Biochemist: Our target is a nitroreductase from Actinomycetota, or possibly one domain of it; enzymes of this kind reduce nitro groups. The binder is a 93-residue minibinder, and both chains are numbered from their first residue.
Target sequence: MSGVHHAVLKASGWRVAKRIGGMPVLELTTVGSRSGARRTVVLSAPIVEGERIILVASRGGADRDPAWYRNLVANPRVEVTRGRTTACMVARTANPAERAVLWDRVVAAYGGYATYQGRTEREIPLVICEPCGAGAGDPAG
Starting binder sequence: QRSIEDILFEFIERLEEIKEEKEDEVEDEAEKKGKPIKYPKKFTKEFDEVMESFPEEIVKELKKNKFEPGEQDELIKELKDEAEELFDQLINQ

Co-folded model of the target and the binder:
């Protein structure tokens, strides 16, 4: 693992190879639900399946949803930047049946999510992101 | 135990949590006073403390790996620079 880590940093630069703990690191850009400004956060994605990405609105187990989650609920059209590529995506909250299937996989990717869930009575949302135009109706914008 | 990747993940999570708590405070205050929301460009002392502790945590994890002496120092510097850039990204949005 250490040799792979060094080679990745050397060949491509740390920003291009932002993959941590087997979970890709990405930038999520949302429209601020209160401010209207574009807001960017750095997140890890526990599940990446082709172009589908699962995010966890854990906020470390706090009792309040993260701002980026509230933003994408208000405006589901987001941008995801991975390395040097930015893609338009449509984000939505996993429904209860989807969450039941996904939660175990999310915790398998990083056990800390179970700890975060234990810190709060809020059910931590899972967010499903899919490419724009993938049948979800194109949001304005 | 904890890998370098786990430490970086936890570091990012800690910074985003601090940023989000401050943003919530700003939003709540603005709504209470009926004023436009304006996010600060600088964050709390906790933010600075997390940034200061990060190199030591990385050094501890790198010492568990078999790097050449000059390699380790260079990797620490690069990771610290990336963390500082991530920090700047968090505060300049």
């Amino acid at each position: 693992m250490s040799g792979v880590h060094h080679a990745v940093l050397k060949a491509s630069g740390w920003r291009v190879a932002k993959r941590i703990g087997g979970m890709p690191v990405l930038e999520l850009t949302t429209v601020g639900s209160r401010s209207g400004a574009r807001r960017t956060v750095v997140l890890s994605a526990p599940i990446v399946e082709g172009e589908r990405i699962i995010l966890v609105a854990s906020r470390g187990g706090a009792d309040r949803d993260p701002a980026w989650y509230r933003n994408l609920v208000a405006n589901p059209r987001v941008e995801v930047t991975r390395g040097r590529t930015t893609a338009c995506m449509v984000a939505r909250t996993a429904n209860p049946a989807e969450r039941a299937v996904l939660w175990d996989r999310v915790v398998a990717a990083y056990g800390g999510y179970a700890t975060y869930q234990g810190r709060t009575e809020r059910e931590i949302p899972l967010v499903i992101c899919e490419p724009c135009g993938a049948g979800a109706g194109d949001p304005a914008g | 135990q904890r890998s370098i990747e786990d430490i970086l993940f936890e570091f990012i999570e800690r910074l985003e949590e601090i940023k989000e708590e401050k943003e919530d405070e700003v939003e709540d205050e603005a709504e209470k006073k009926g004023k436009p929301i304006k996010y600060p460009k600088k964050f709390t002392k906790e933010f600075d403390e997390v940034m200061e502790s990060f190199p030591e945590e990385i050094v501890k994890e790198l010492k568990k790996n078999k790097f050449e002496p000059g390699e380790q120092d260079e990797l620490i510097k690069e990771l610290k620079d990336e963390a500082e850039e991530l920090f700047d990204q968090l505060i300049n949005q």
What does the site on the target look like?

Structural biologist: It is a mixed surface. There are greasy residues (I20, V25, V41, V42, A67), aromatic ones (W14, Y110, Y113, Y116) and a strong positive presence from R34, R39, R59 and R64. Keep in mind that nothing here is measured: the structures are computed, and each effect we discuss rests on how a structure prediction model rates the interface. Whether any of these designs really binds is unknown.

Biochemist: The first mutant is E20P, in the binder's helix 1. Stronger binder, weaker binder, or no change?

Structural biologist: Weaker binder, by prediction. Neither the starting design nor the mutant docks in a pose the model trusts, so no contacts can explain it. One inference is that proline, which disrupts helices, is costly in mid-helix. The start remains the incumbent.

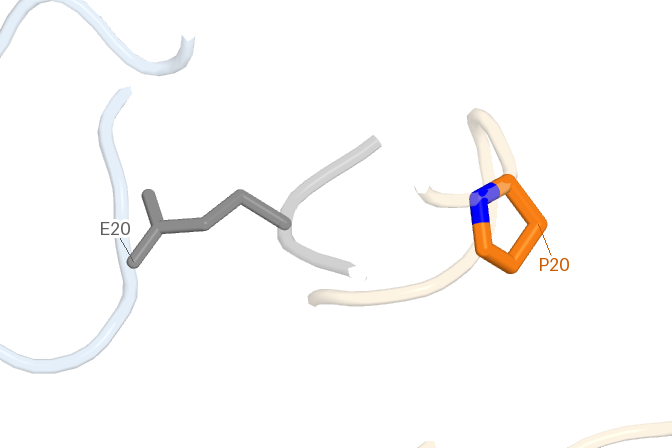
E20P, with the old side chain in gray and the new one in orange, the old binder laid onto the new pose; no target residue is close enough to be drawn. The close-ups each come from a single predicted structure, whose polar contacts are dashed; the description keeps to bonds found in a majority of the models.

Biochemist: Next is D24Y, one turn further along helix 1. Is it a stronger binder than the incumbent, or a weaker one?

Structural biologist: A weaker one, the model predicts. Again there is no reliable pose before or after. Tyrosine removes a negative charge, which may matter against a target this rich in arginine, but no contact confirms that. The incumbent stays.

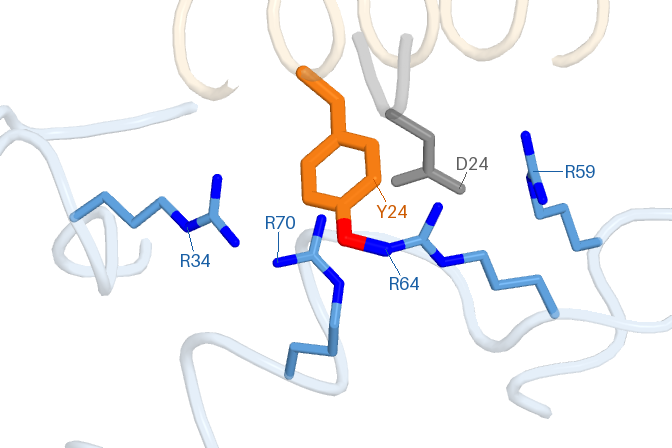
D24Y, drawn with target residues R34, R59, R64 and R70.

Biochemist: P40L swaps a proline for leucine in the loop after helix 1. Does it raise, lower, or preserve binding?

Structural biologist: It lowers it, in the prediction. Leucine is more flexible than proline, so a looser loop is conceivable, but without a trusted pose the contacts leave the result unexplained. The incumbent is unchanged.

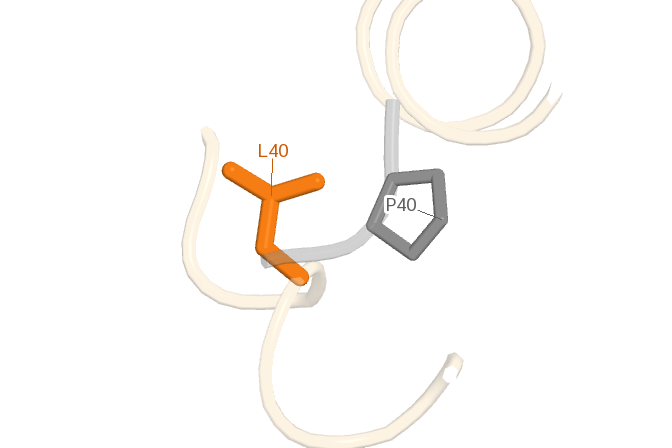
P40L, with no target residue close enough to be drawn.

Biochemist: Now a double mutant, E17N/E82A, with one substitution in helix 1 and one in helix 3. Which bin?

Structural biologist: No change, as predicted. Two acids are lost at little net cost, yet with no dependable pose we can't say whether both are neutral or one offsets the other. It isn't carried forward.

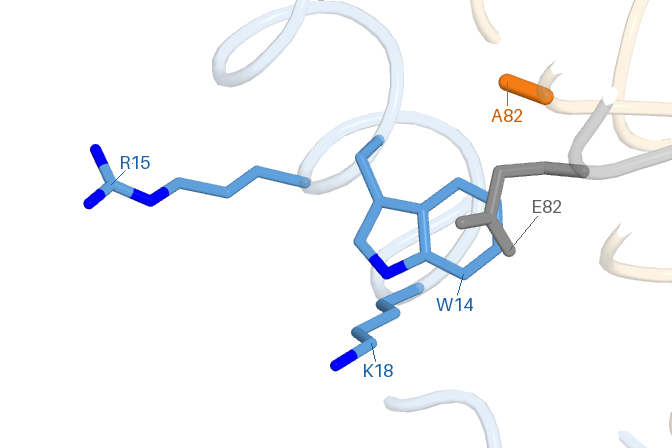
E82A from the E17N/E82A mutant, drawn with target residues W14, R15 and K18.

Biochemist: E5P puts a proline near the start of helix 1. Stronger or weaker than the incumbent?

Structural biologist: Stronger, the model predicts. The binder now has a describable pose, with P5 resting against target I20, G21 and G22. I infer that proline is tolerated here because it sits in the helix's first turns, and that its compact, nonpolar ring suits this patch. E5P becomes part of the incumbent.

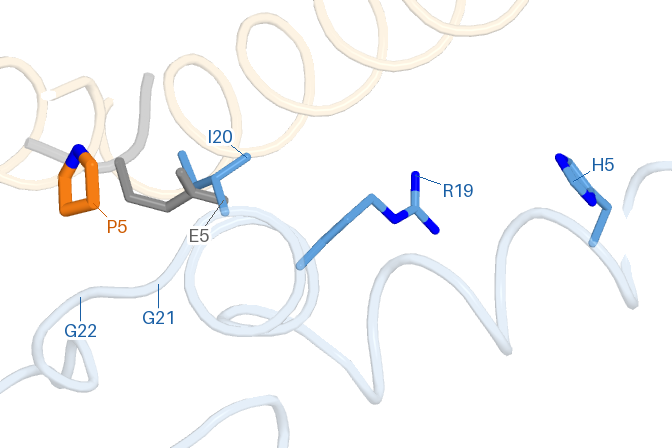
E5P, drawn with target residues H5, R19, I20, G21 and G22.

Biochemist: On that background, E78R reverses a charge in helix 3. Does it raise, lower, or preserve binding?

Structural biologist: It lowers it, according to the prediction. E78 forms a salt bridge with target R19; R78 holds no stable contact. The pose moves, and P5 loses G22 while I12 and E16 lose V42. Repulsion between two arginines is a likely reason. The incumbent keeps E78.

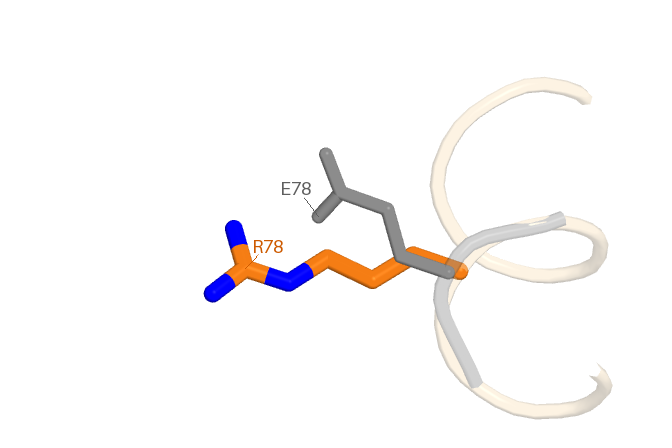
E78R, with the old binder laid onto the new pose and no target residue close enough to be drawn.

Biochemist: F9H/Q89K pairs a helix 1 substitution with one in helix 3. Where does it fall?

Structural biologist: Stronger binder, by prediction. F9 nestles among M23, S44, Y110, Y113 and Y116. H9 keeps all of those but Y116 and adds a hydrogen bond to S44. Meanwhile K89 gains a salt bridge with the target's own E27, which Q89 only grazes. Both changes look favorable, since each adds a polar partner, but the credit can't be divided. Both join the incumbent.

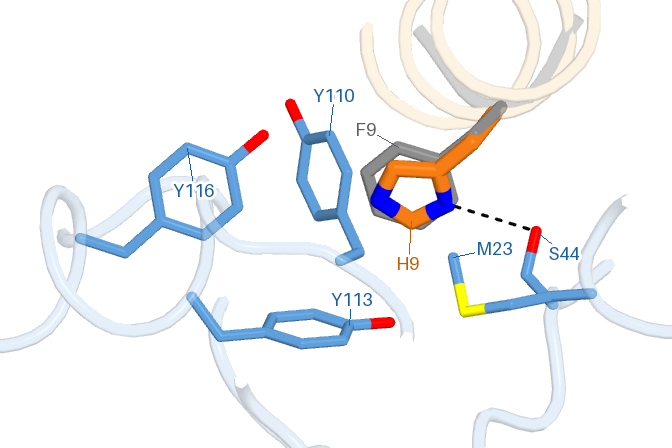
F9H from the F9H/Q89K mutant, drawn with target residues M23, S44, Y110, Y113 and Y116.

Biochemist: E20Y/E71Q returns to position 20 and adds a helix 3 change. Stronger or weaker?

Structural biologist: Weaker, in the model's view. E20 lies against P66 and A67 and hydrogen-bonds to the backbone of A67. Y20 trades that for V41, P66 and W68, including a hydrogen bond to W68. Position 71 has no firm contact either way. Losing negative charge on an arginine-rich face is a plausible cause, though the pair isn't separated. The incumbent stands.

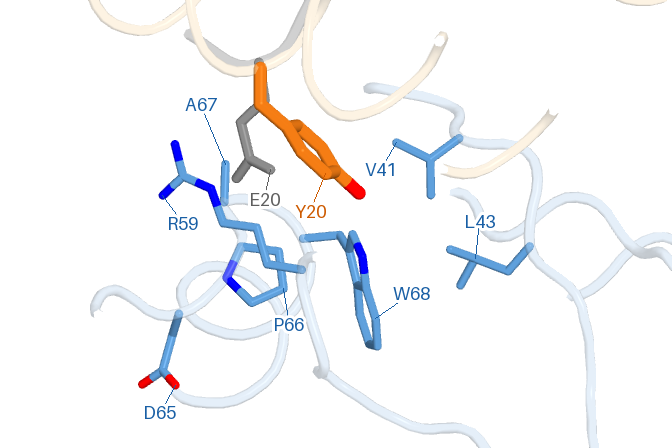
E20Y from the E20Y/E71Q mutant, drawn with target residues V41, L43, R59, D65, P66, A67 and W68.

Biochemist: What about E16Y/L90N: does it raise, lower, or preserve binding?

Structural biologist: It preserves it, the prediction says. E16 touches V41 and hydrogen-bonds to the backbone of V42; Y16 gives up that bond but covers both valines. In helix 3, L90 loses its packing on T40 and V42 when it becomes asparagine. Small gains elsewhere, such as E23 against R39, may balance the losses. The incumbent doesn't change.

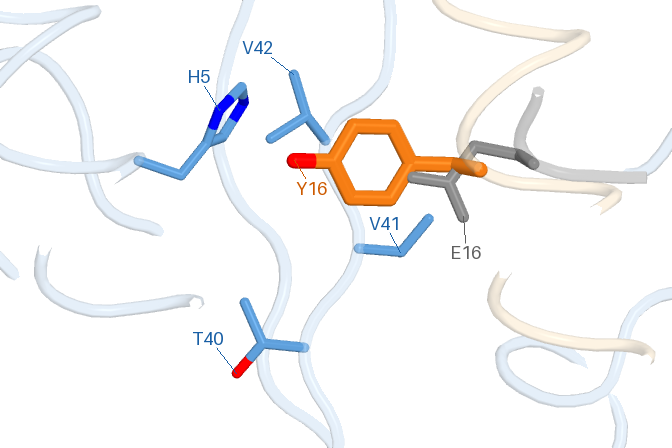
E16Y from the E16Y/L90N mutant, drawn with target residues H5, T40, V41 and V42.

Biochemist: E20Y comes back with a different partner in E20Y/E78M. Which bin?

Structural biologist: Weaker binder, and by a large predicted margin. The trusted pose disappears, taking with it E20's contacts at P66 and A67 and E78's salt bridge with R19. Both substitutions remove an acid, which may be the trouble, but the contacts can't say which does more harm. Neither is kept.

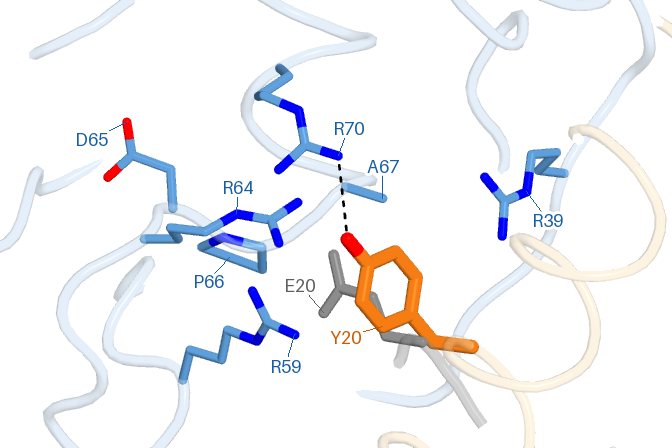
E20Y from the E20Y/E78M mutant, drawn with target residues R39, R59, R64, D65, P66, A67 and R70.

Biochemist: I37N/E71H changes the loop after helix 1 and, again, position 71. Is it stronger or weaker than the incumbent?

Structural biologist: Neither; it is predicted to bind equivalently. I37 packs on R34 and S35, while N37 only brushes A37 of the target. Position 71 remains without a firm contact. New contacts, including a salt bridge from D24 to R39, may make up for what I37 loses. The incumbent stays as it is.

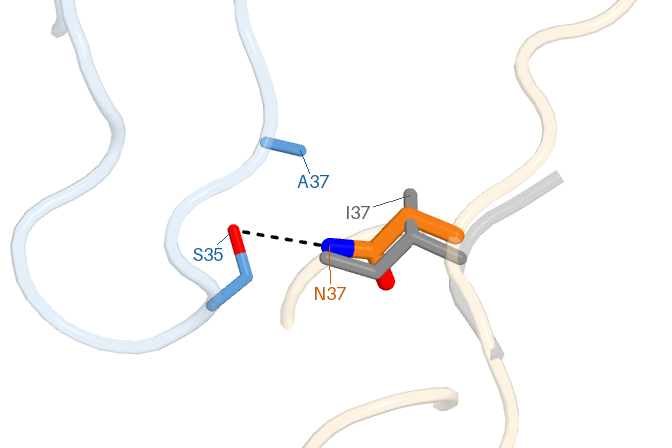
I37N from the I37N/E71H mutant, with the old binder laid onto the new pose and target residues S35 and A37 drawn.

Biochemist: L86F enlarges a greasy side chain in helix 3. Does it raise, lower, or preserve binding?

Structural biologist: It raises it, by prediction, but the contacts don't really explain why. L86 packs on W14 and V42, whereas F86 has no lasting contact. The pose shifts: L8 and H9 now reach I20, with H9 hydrogen-bonding to its backbone, while E10 loses a hydrogen bond to Y110. L86F is carried forward.

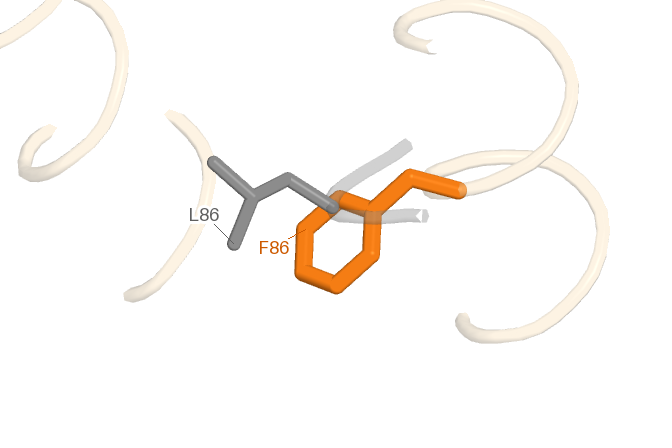
L86F, with the old binder laid onto the new pose and no target residue close enough to be drawn.

Biochemist: E10D/E21D shortens two acids in helix 1 and keeps their charge. Which bin?

Structural biologist: Stronger binder, the model predicts. E10 merely skims Y110 and Y116; D10 hydrogen-bonds to Y116, and its backbone bonds to Y110. E21 skims R59, while D21 forms salt bridges with R59 and R64. The shorter acid seems to suit both places, though the two aren't tested apart. Both enter the incumbent.

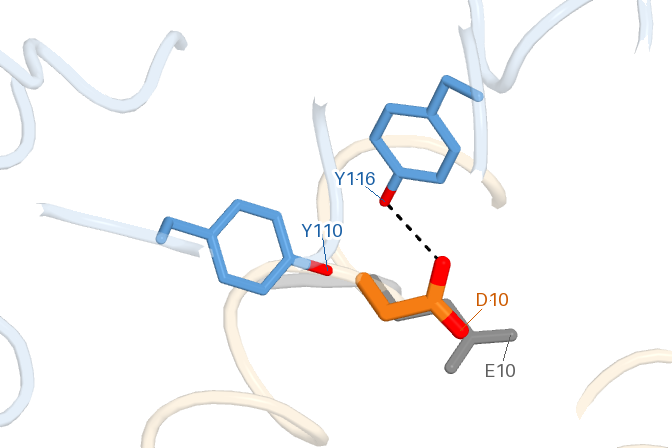
E10D from the E10D/E21D mutant, drawn with target residues Y110 and Y116.

Biochemist: E78I makes position 78 greasy. Stronger or weaker?

Structural biologist: Much weaker, in the prediction. E78 has no firm contact in this incumbent, and I78 just grazes G13, so the local contacts don't account for the size of the drop. What shows is a moved pose: D6 loses its backbone hydrogen bond to Y110, and H9 loses I20. E78 is retained.

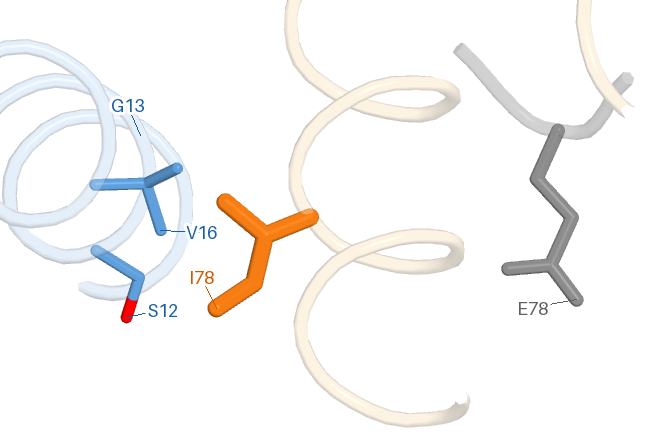
E78I, with the old binder laid onto the new pose and target residues S12, G13 and V16 drawn.

Biochemist: I12Q does the reverse in helix 1, greasy to polar. Does it raise, lower, or preserve binding?

Structural biologist: It lowers it greatly, as modelled. I12 packs on V25 and V42. Q12 leaves them for I20 and a hydrogen bond to S44, and P5 and L8 lose I20 as the pose shifts. Presumably a polar side chain is a poor match for the two valines. The incumbent keeps I12.

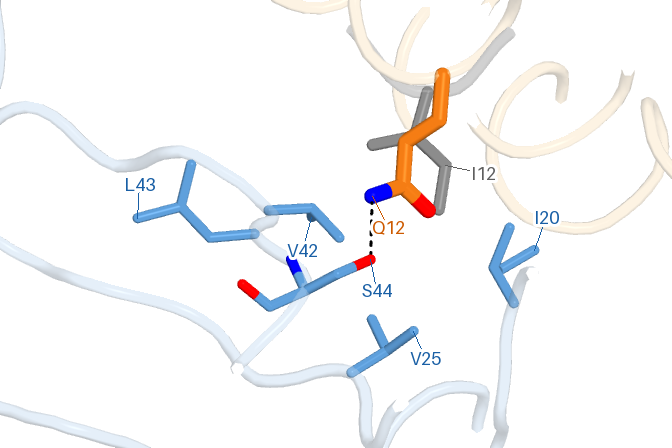
I12Q, drawn with target residues I20, V25, V42, L43 and S44.

Biochemist: E82G brings glycine into helix 3. Where would you sort it?

Structural biologist: Weaker binder, again with a large predicted drop. E82 has no firm contact and G82 only skims W14, so direct contact isn't the answer. The pose moves, and the backbone hydrogen bonds from D6 and D10 to Y110 vanish. Glycine's flexibility may loosen the helix. It is not adopted.

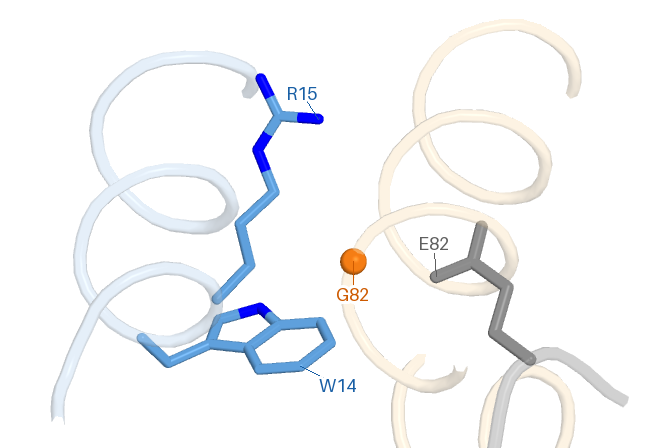
E82G, with the old binder laid onto the new pose and target residues W14 and R15 drawn.

Biochemist: And E13Q/D48Y, in helices 1 and 2: stronger or weaker than the incumbent?

Structural biologist: Far weaker, by prediction. E13 hydrogen-bonds to S58 and to the backbone of R59 and G60, and packs on Y116. Q13 keeps the S58 bond but only packs on R59 and G60. D48 grazes H6 and R15; Y48 has no stable contact. Losing negative charge near arginines may contribute, but the pair can't be untangled. The incumbent holds.

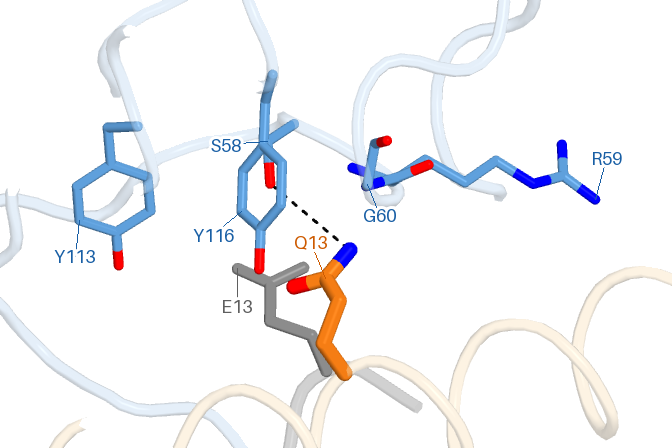
E13Q from the E13Q/D48Y mutant, drawn with target residues S58, R59, G60, Y113 and Y116.

Biochemist: So which design is the overall best?

Structural biologist: The incumbent from E10D/E21D, carrying E5P, F9H, Q89K, L86F, E10D and E21D. It is predicted to bind far better than the start, in a confident pose.
Final binder sequence: QRSIPDILHDFIERLEEIKEDKEDEVEDEAEKKGKPIKYPKKFTKEFDEVMESFPEEIVKELKKNKFEPGEQDELIKELKDEAEEFFDKLINQ

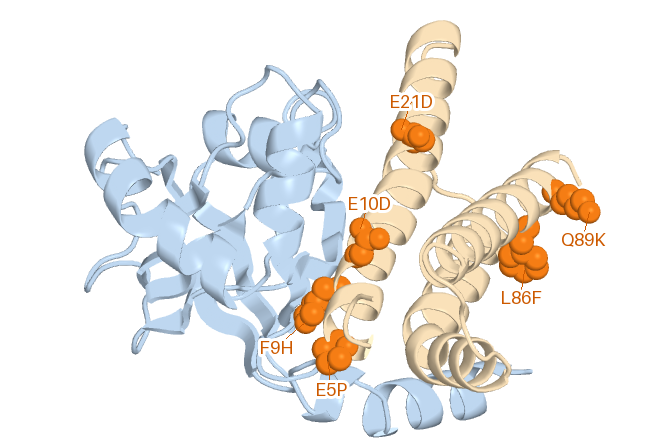
The whole final complex, with the target in pale blue, the binder in pale orange, and the side chains that differ from the start as orange spheres.

Biochemist: What does this target want from a binder, then?

Structural biologist: The predictions favor a helix 1 that carries most of the interface. Near its start they favor small or greasy residues, P5 and L8, against I20, then H9 for S44 and the backbone of I20. Position 12 needs a greasy side chain for V25 and V42; glutamine there is costly.

Acids suit the arginines: E17, E20 and D21 face R59, with E20 and D21 also reaching R64; E23, D24 and E27 face R39; D28 and E31 face R34. D10 and E13 serve Y116 and the loop around S58, though the evidence for them comes from paired substitutions. Position 16 seems more forgiving, since tyrosine alongside L90N costs nothing overall. In helix 2, M51 covers W14 and V42, but it is untested.

As for what to avoid, the predictions disfavor proline or tyrosine at 20, the latter seen only in pairs. They disfavor replacing E78 with arginine or isoleucine, and glycine at 82, even though neither glutamate has a firm contact in the final pose. F86 helps for reasons the contacts don't reveal.